# Shaping a minibinder against Enterococcus arsenate reductase

The target, arsenate reductase from Enterococcus: MIQVLSDPGCPNCRKTKKLLQMNQVDFESYNLQTEALQRETLTTILELVEDINEILTVGSPIYDELSLDYSQLSPDELLTVLRTYPHLINRPILFNDHHLCVGYEPEKLEPFGVRADLF

The starting binder, 65 residues long: MARERRRRRVRARLDRIIAPDGLNASPEDIRWYAVLFKLLRAGGFPEEAEELERFIAAVRRRMRA

This is the structural model for those sequences.
Amino acid sequence: MIQVLSDPGCPNCRKTKKLLQMNQVDFESYNLQTEALQRETLTTILELVEDINEILTVGSPIYDELSLDYSQLSPDELLTVLRTYPHLINRPILFNDHHLCVGYEPEKLEPFGVRADLF
Amino acid sequence: MARERRRRRVRARLDRIIAPDGLNASPEDIRWYAVLFKLLRAGGFPEEAEELERFIAAVRRRMRA
């Protein structure tokens, strides 16, 4: 099942969901503003990226304010930080058990069933 | 000096995880330790991250046996 971490005020989230719908791809959407990030979700996402900075809003005001030292965080502390400050998470994030895409990047969506020859 | 204190704290945490009874870690613990691996690598402690990765691999091999 494809899962989409998203947020209502995010244009790229809307574009991504529309592209999936136009390709008749089923997905579940999670609202990062109202739904607490689950331990399993964070674990799955981090297994798919090379660098945790791929999923964080590096350079944003909240990221700079927090001045995270990853070496001094436990995984539970990381989960708590992301639940407290959901703006730290890049969106959208599309993932399943094998593939992940951060942001609106249609060329990277072929593993999710998005076909360029349909549009 | 600041980096050396951070390294000592990292080492202390690893030593608690990889202690002899650490080989009894649950599958859920091992997945969560894989998150710690990412944190250590991104935090500038790649050698310590590799040590944790080897430990995770050893536990997973034990689970398959």
């Amino acid at each position: 099942m494809i899962q989409v971490l998203s947020d209502p005020g995010c244009p790229n989230c809307r574009k991504t969901k529309k592209l999936l719908q136009m390709n008749q791809v089923d997905f579940e959407s999670y609202n990062l503003q109202t739904e607490a990030l689950q331990r399993e979700t964070l674990t799955t996402i981090l297994e798919l990226v090379e660098d945790i900075n791929e999923i964080l809003t590096v350079g944003s005001p909240i990221y700079d304010e927090l001045s995270l030292d990853y070496s001094q965080l436990s995984p539970d502390e990381l989960l708590t930080v992301l639940r407290t400050y959901p703006h730290l998470i890049n969106r959208p994030i599309l993932f399943n058990d094998h593939h992940l895409c951060v942001g609106y990047e249609p060329e990277k969506l072929e593993p999710f069933g998005v076909r360029a020859d349909l549009f | 000096m600041a980096r050396e204190r951070r390294r000592r704290r990292v080492r202390a945490r690893l030593d608690r995880i990889i202690a002899p009874d650490g080989l009894n870690a649950s599958p859920e613990d091992i997945r969560w330790y894989a998150v710690l691996f990412k944190l250590l690598r991104a935090g500038g402690f790649p050698e310590e991250a590799e040590e944790l990765e080897r430990f995770i691999a050893a536990v997973r091999r034990r689970m398959r046996a």

The target's mostly helical site combined a nonpolar patch (Leu46, Tyr70, Leu73, Pro75, Leu78) with acidic residues such as Glu40, Glu47 and Asp69. The binder faced it with helix 1, helix 3 and a loop. All structures and outcomes here were computational predictions, with nothing measured experimentally.

Each step changed binder residues in the working design, the best so far, and was judged against it.

## Step 1: Arg9Met and Leu39Gln

Binder Arg9, in helix 1, had hydrogen-bonded to target Gln72, while Leu39, in helix 3, lay against target Tyr70, Leu73, Pro75 and Leu78. The variant ranked far worse and was dropped. It could not be placed reliably on the target. Burying a polar amide in the nonpolar patch was a plausible cost, though either change could have contributed.

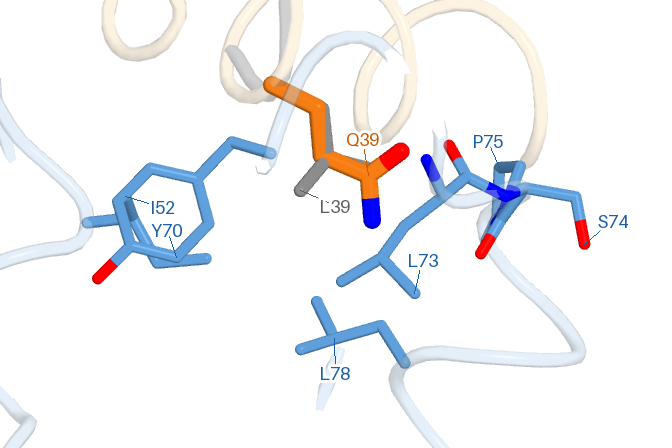
Leu39Gln overlaid on the earlier pose, with the old side chain gray, the new one orange, and target residues including Tyr70 and Pro75 blue. The close-ups each come from a single predicted structure, whose polar contacts are dashed; the text follows the consensus of the predictions, so the two can differ.

## Step 2: Lys38Ile and Leu39Ile

In helix 3, Lys38 had donated a hydrogen bond to the backbone of target Val49, while its neighbor Leu39 occupied the nonpolar patch. By the model, this pair made binding far less likely. No dependable pose emerged. Isoleucine's side chain cannot donate that bond, and its branching near the backbone may have fitted the patch poorly.

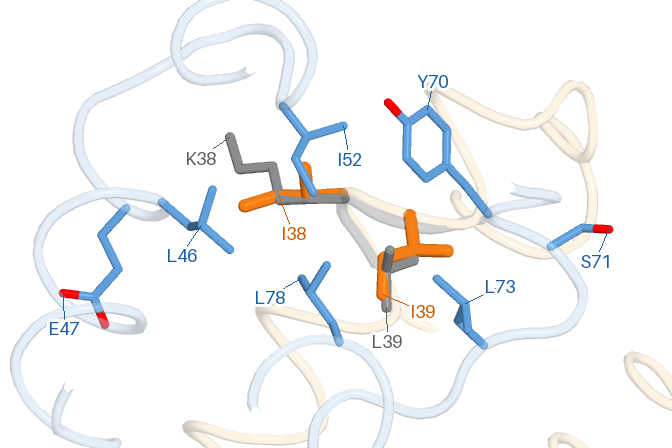
Leu39Ile and Lys38Ile on the earlier pose, near target Leu46, Ile52 and Tyr70.

## Step 3: Arg6Ile, Val10Ile and Lys38Ser

Arg6, in helix 1, had formed a salt bridge with target Asp69 and hydrogen bonds with Ser71 and Gln72. Binder Val10 touched target Ser71, and Lys38 bonded to the target backbone. The result ranked far worse. Its placement was uncertain, perhaps because two positive charges had been removed opposite an acidic surface.

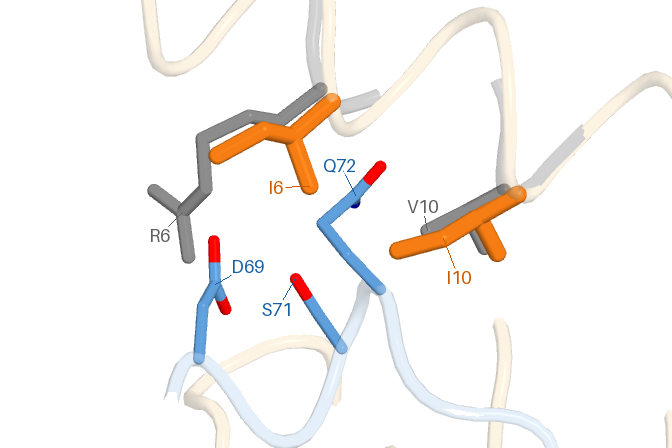
Arg6Ile and Val10Ile on the earlier pose, beside target Asp69, Ser71 and Gln72.

## Step 4: Arg9Met, Trp32Asn and Ala42Gln

Trp32, in helix 3, had covered target Arg39, Pro75, Asp76 and Leu79, hydrogen-bonding to Asp76. Binder Ala42 rested on target Tyr70, and Arg9 bonded to target Gln72. This combination ranked worse, so the starting design stayed.

Met9 made no lasting contact, and Asn32 only grazed target Arg39 and Pro75. Gln42 hydrogen-bonded to target Asp51 and met Ile52 and Tyr70, but these gains apparently did not offset the lost ring and polar contacts.

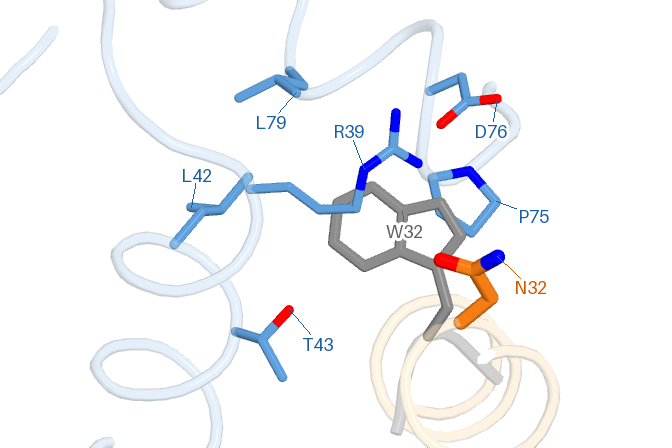
Trp32Asn beside target Arg39, Pro75, Asp76 and Leu79.

## Step 5: Pro27Glu and Leu36Tyr

In helix 3, Pro27 had made no lasting target contact, while Leu36 leaned on target Pro75. The variant ranked better and became the working design.

Tyr36 still met target Pro75, and Glu27 found no steady partner. Binder Arg13 traded a hydrogen bond to the backbone of target Leu73 for contact with Ser74 and a salt bridge with Glu77. Aromatic rings often stack well on proline, and replacing Pro27 may have altered the helix favorably, but neither change was tested alone.

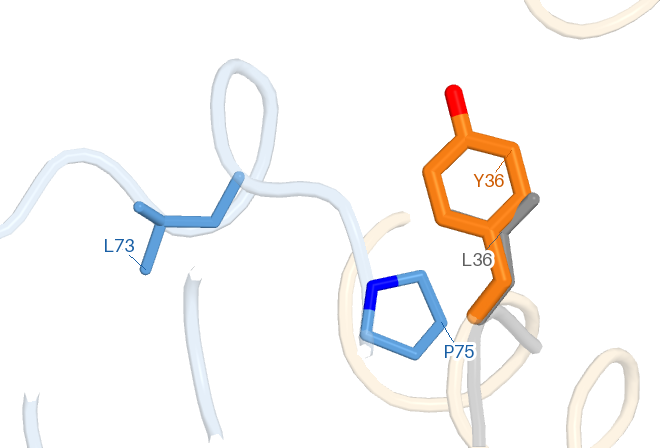
Leu36Tyr beside target Leu73 and Pro75.

## Step 6: Arg13Glu, Arg41Gln and Phe45Met

Arg13, in helix 1, had paired with target Glu77, and Arg41, in helix 3, bonded to the backbone of target Glu50. The binder's loop residue Phe45 touched target Ser71. Predicted binding became far less likely.

Glu13 only brushed target Ser74, Gln41 lost steady contact, and Met45 stayed on target Ser71. Reversing a charge near target Glu77 probably hurt, even though binder Arg9 took over that salt bridge.

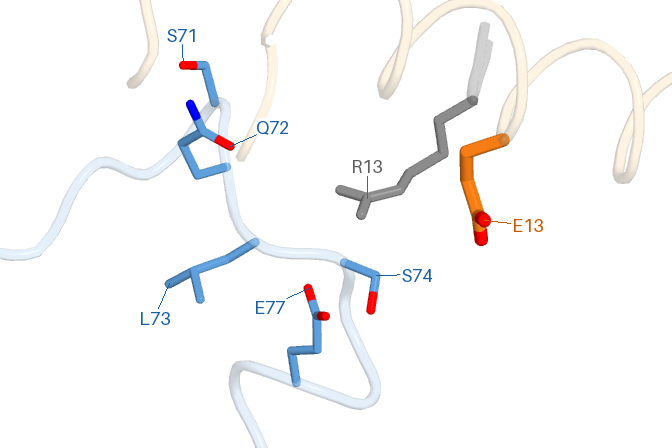
Arg13Glu near target Ser74 and Glu77.

## Step 7: Arg13Met, Gly43Leu and Phe45Val

Binder Arg13 had engaged target Ser74 and Glu77. Gly43, in helix 3, skimmed target Tyr70 and Ser71, and Phe45 rested on that serine. These changes ranked far worse.

The binder shifted: Met13 met target Pro75, Leu43 met target Tyr70, and Val45 scarcely reached the serine. Binder Arg6 lost its salt bridge. Added bulk in place of glycine may have pushed the helices out of position.

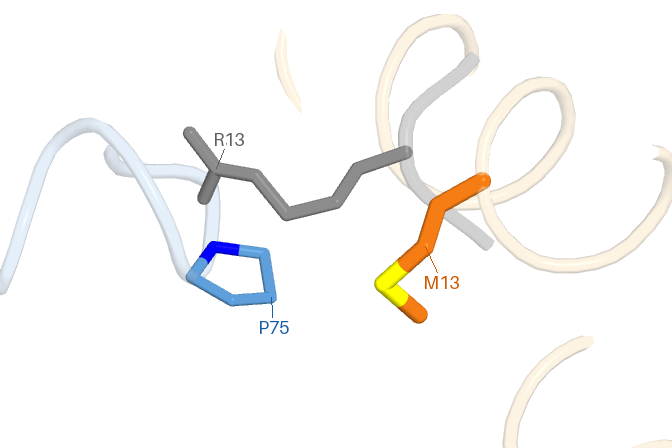
Arg13Met near target Pro75, with the old binder overlaid on the new pose.

## Step 8: Ala42Gly and Phe45Glu

Binder Ala42 and Phe45 had lain against target Tyr70 and Ser71, respectively. The model judged the variant far less likely to bind. It found no reliable arrangement. Glycine may have loosened the helix, while glutamate replaced an aromatic surface with a charge ill suited to an acidic site.

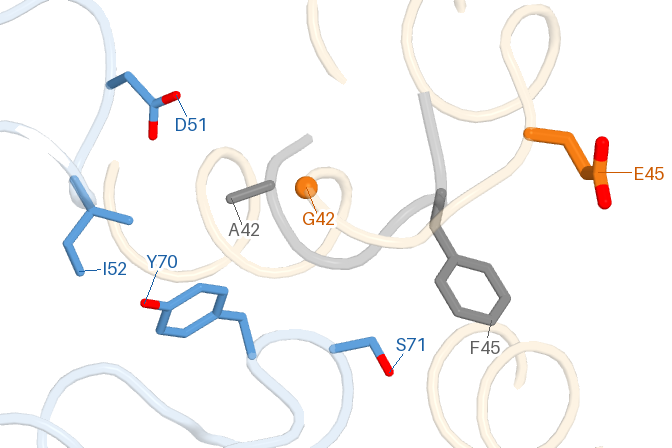
Ala42Gly and Phe45Glu on the earlier pose, near target Asp51, Tyr70 and Ser71.

## Step 9: Arg6Ile and Ala42Ile

Binder Arg6 had engaged target Asp69 and Gln72, and Ala42 touched target Tyr70. The pair ranked far worse. No trustworthy pose resulted. Isoleucine could not preserve the salt bridge at position 6, and its branched shape may have crowded position 42.

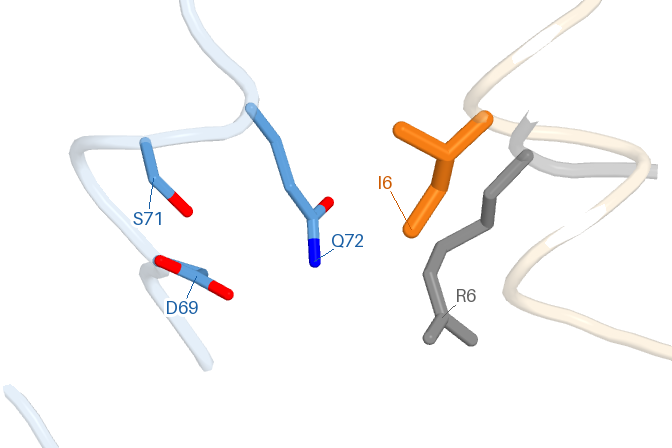
Arg6Ile beside target Asp69, Ser71 and Gln72.

## Step 10: Arg6Val, Val10Gln and Arg13Phe

Together, these helix 1 positions had contacted target Asp69, Ser71, Gln72, Ser74 and Glu77. Binding was far less likely, by the model.

Val6 just grazed target Ser71, Gln10 had no stable partner, and Phe13 settled on target Pro75. Binder Arg31 lost its salt bridge to target Glu40, which now lay near binder Glu28. Poorer charge matching was a likely contributor.

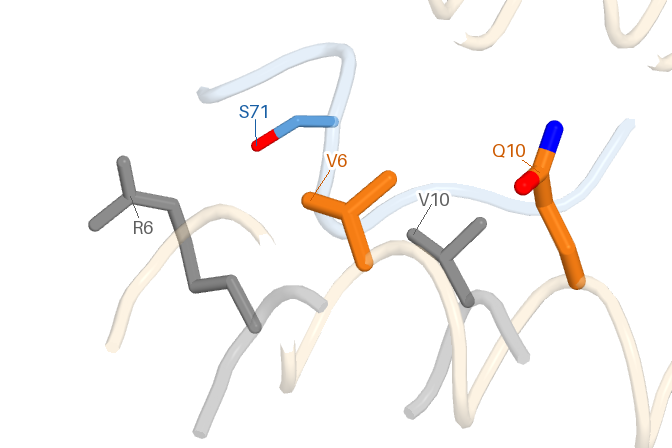
Arg6Val and Val10Gln near target Ser71, with the old binder overlaid on the new pose.

## Step 11: Trp32Glu, Tyr36Met and Phe45Tyr

Binder Trp32 and Tyr36 had shared target Pro75, with the tryptophan also bonding to target Asp76. Phe45 touched target Ser71. This variant ranked worse.

Glu32 retained only the proline contact, Met36 hardly reached that ring, and Tyr45 stayed on the serine. Thinner coverage of target Pro75 and a negative charge near Asp76 could both have mattered.

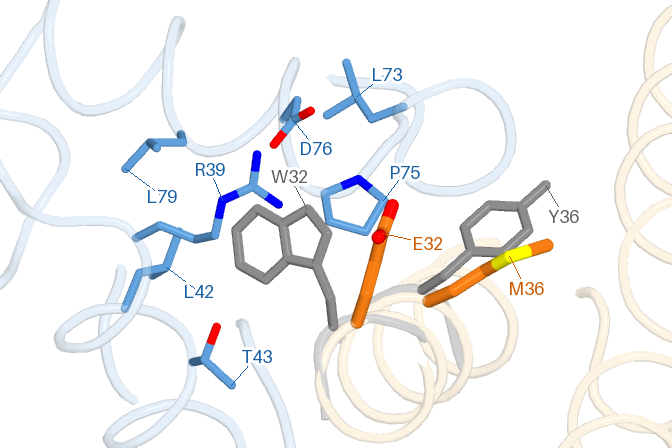
Trp32Glu and Tyr36Met near target Pro75, Asp76 and Leu79.

## Step 12: Val10Ala, Tyr36Ile and Leu39Phe

Binder Val10 had touched target Ser71, while Tyr36 and Leu39 met the nonpolar patch at target Pro75. The ranking was far worse. The complex was too uncertain to read contacts from. All three replacements were nonpolar, suggesting that shape mattered too; phenylalanine may have been too large for position 39.

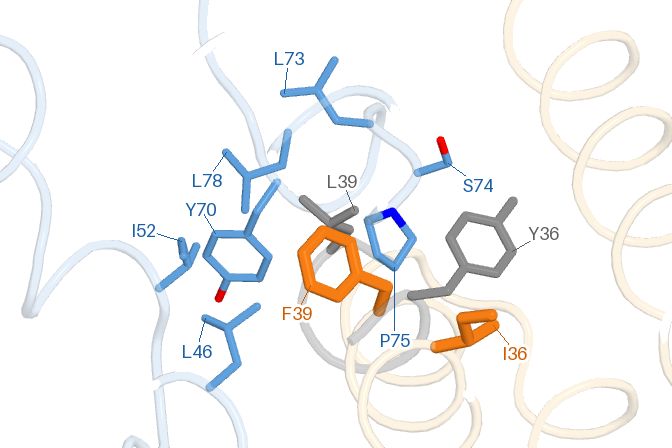
Leu39Phe and Tyr36Ile among target Tyr70, Leu73, Pro75 and Leu78.

## Step 13: Arg13Ile, Tyr36Phe and Leu39His

Binder Arg13 had paired with target Glu77, and Tyr36 and Leu39 covered target Pro75. The model rated binding far less likely. It settled on no clear pose. Phenylalanine preserved a ring at position 36, so the lost charge and the polar histidine in the patch were likelier causes, though neither was isolated.

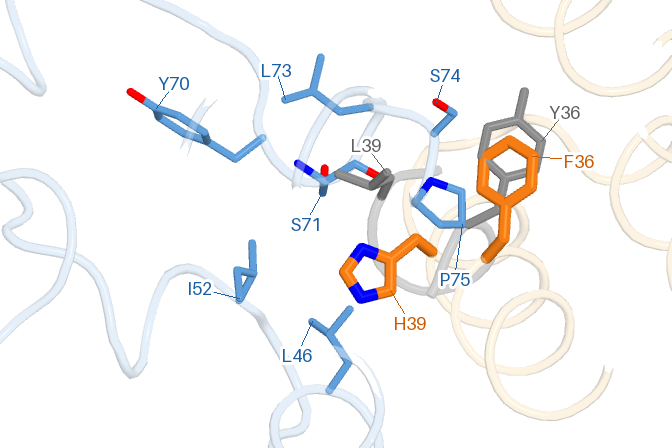
Leu39His and Tyr36Phe near target Tyr70, Leu73 and Pro75.

## Step 14: Val10Ile, Tyr36Leu and Lys38Asn

Binder Val10 and Tyr36 had touched target Ser71 and Pro75, respectively. Lys38 lay along target Leu46 and bonded to the Val49 backbone. The trio ranked far worse. No convincing placement appeared. Leu36 had supported a pose in the starting design, which cast suspicion on the short, uncharged Asn38 or the bulkier Ile10.

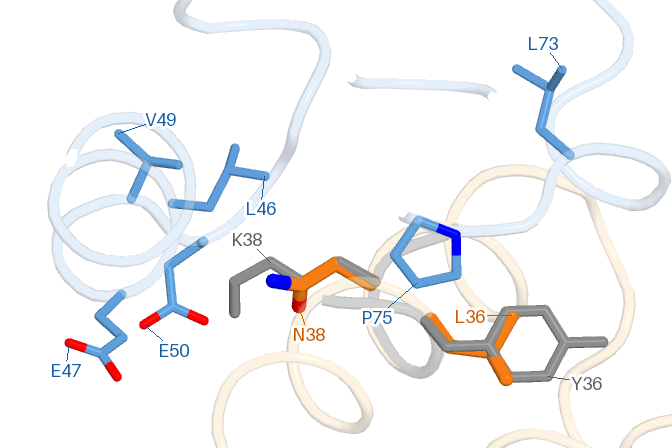
Lys38Asn and Tyr36Leu on the earlier pose, near target Leu46, Val49 and Pro75.

## Step 15: Tyr36Ile and Leu40Asp

Binder Tyr36 had covered target Pro75, whereas Leu40, also in helix 3, only brushed target Ser71. This design was far less likely to bind, by the model. Its pose was unresolved. Leu40's slight contact explained little; aspartate may have destabilized the binder's own fold, alongside the loss of the tyrosine ring.

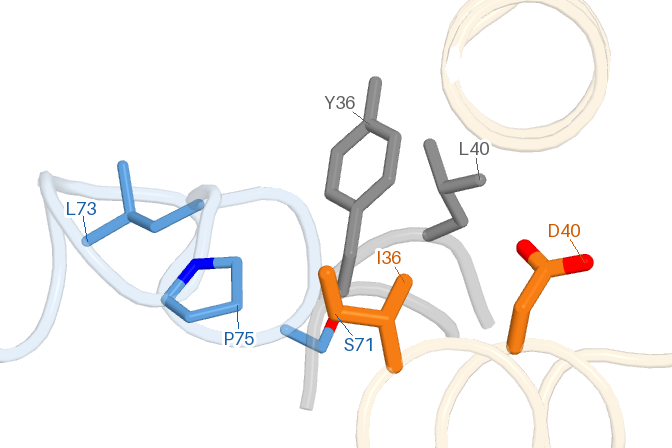
Tyr36Ile and Leu40Asp near target Ser71, Leu73 and Pro75.

## Step 16: Asp29Glu, Arg41Lys and Ala42Pro

Along helix 3, Asp29 had grazed target Arg39, Arg41 bonded to the backbone of target Glu50, and Ala42 met target Tyr70. Together the changes ranked far worse. The binder could not be positioned with confidence. Two changes conserved charge, leaving proline, which interrupts helical hydrogen bonding, as the leading suspect.

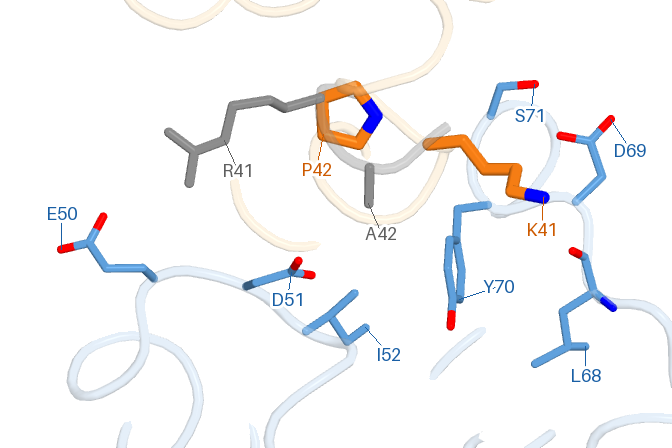
Ala42Pro and Arg41Lys on the earlier pose, near target Glu50, Asp51 and Tyr70.

## Step 17: Arg6Lys, Trp32Leu and Leu39Gln

Binder Arg6 had paired with target Asp69, Trp32 spread over target Pro75 and its surroundings, and Leu39 filled the nonpolar patch. The variant ranked far worse, leaving the step 5 design in place.

The pose moved, Lys6 and Leu32 had no lasting contacts, and Gln39 merely skimmed target Tyr70 and Leu73. As in step 1, glutamine may have removed a nonpolar anchor.

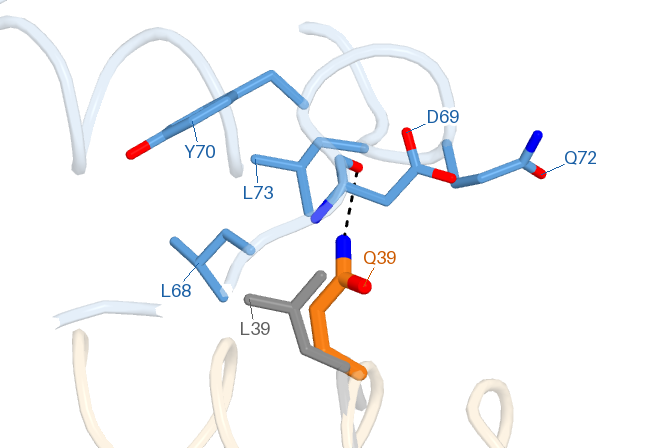
Leu39Gln near target Tyr70 and Leu73, with the old binder overlaid on the new pose.

## Step 18: Arg6Lys, Trp32Leu and Val35Ile

Binder Arg6 had engaged target Asp69 and Gln72, and Trp32 covered target Pro75 and bonded to Asp76. Val35, in helix 3, touched target Leu46 and Pro75. The model found this variant more likely to bind, and it became the working design.

Lys6 kept the salt bridge, Leu32 touched target Pro75, and Ile35 reached target Thr43 as well as Leu46 and Pro75. Binder Lys38 gained hydrogen bonds to the backbone of target Leu46 and Glu47, although binder Arg13 lost its salt bridge. Helix 3 may have seated more snugly. Step 17 shared two of these changes, so the contrast lay in keeping Leu39, adding Ile35, or both.

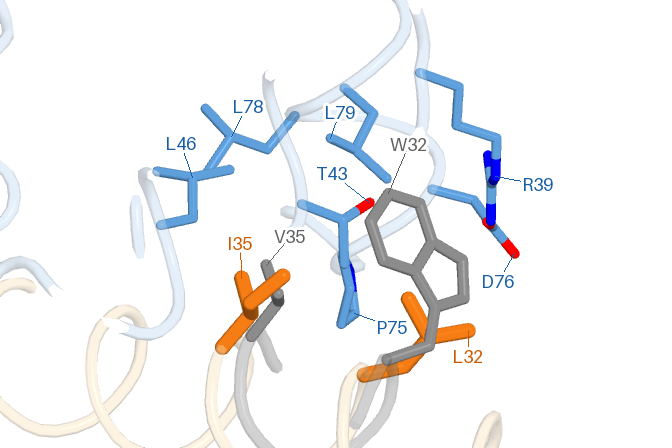
Trp32Leu and Val35Ile near target Thr43, Leu46 and Pro75.

## The final design and what the predictions favored

The best design came from step 18 and ranked far better than the start, with a confidently predicted interface. It carried Pro27Glu, Leu36Tyr, Arg6Lys, Trp32Leu and Val35Ile.

Its sequence: MARERKRRRVRARLDRIIAPDGLNASEEDIRLYAIYFKLLRAGGFPEEAEELERFIAAVRRRMRA

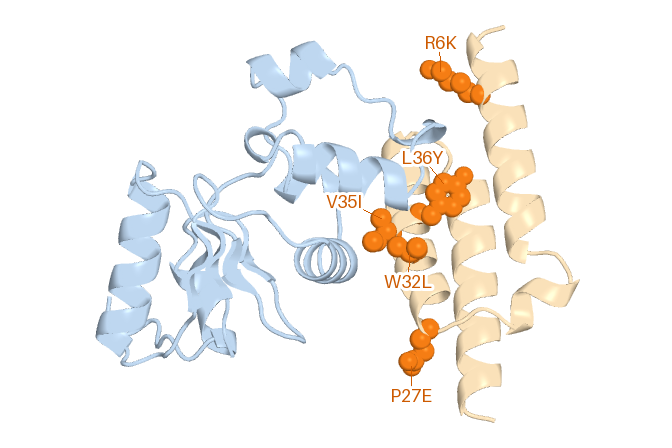
The final complex, with the target pale blue, the binder pale orange, and side chains that differ from the start as orange spheres.

The predictions favored a well-fitted nonpolar face on helix 3. Binder Leu39 lay against target Ile52, Tyr70, Leu73, Pro75 and Leu78, while binder Leu32, Ile35 and Tyr36 surrounded the same proline. The binder's small Ala42 and aromatic Phe45 met target Tyr70 and Ser71.

Around this core, they favored long, positive side chains. Binder Lys6 paired with target Asp69, and binder Arg31, never varied, with target Glu40 and Glu47. Binder Arg13, Lys38 and Arg41 hydrogen-bonded to the target backbone.

Because changes always came in groups, the cautions remained inferences. The predictions disfavored designs that replaced Leu39, removed the positive charge at binder position 6, 13, 38 or 41, put asparagine or glutamate at 32, placed acids at 40 or 45, or introduced glycine or proline at 42.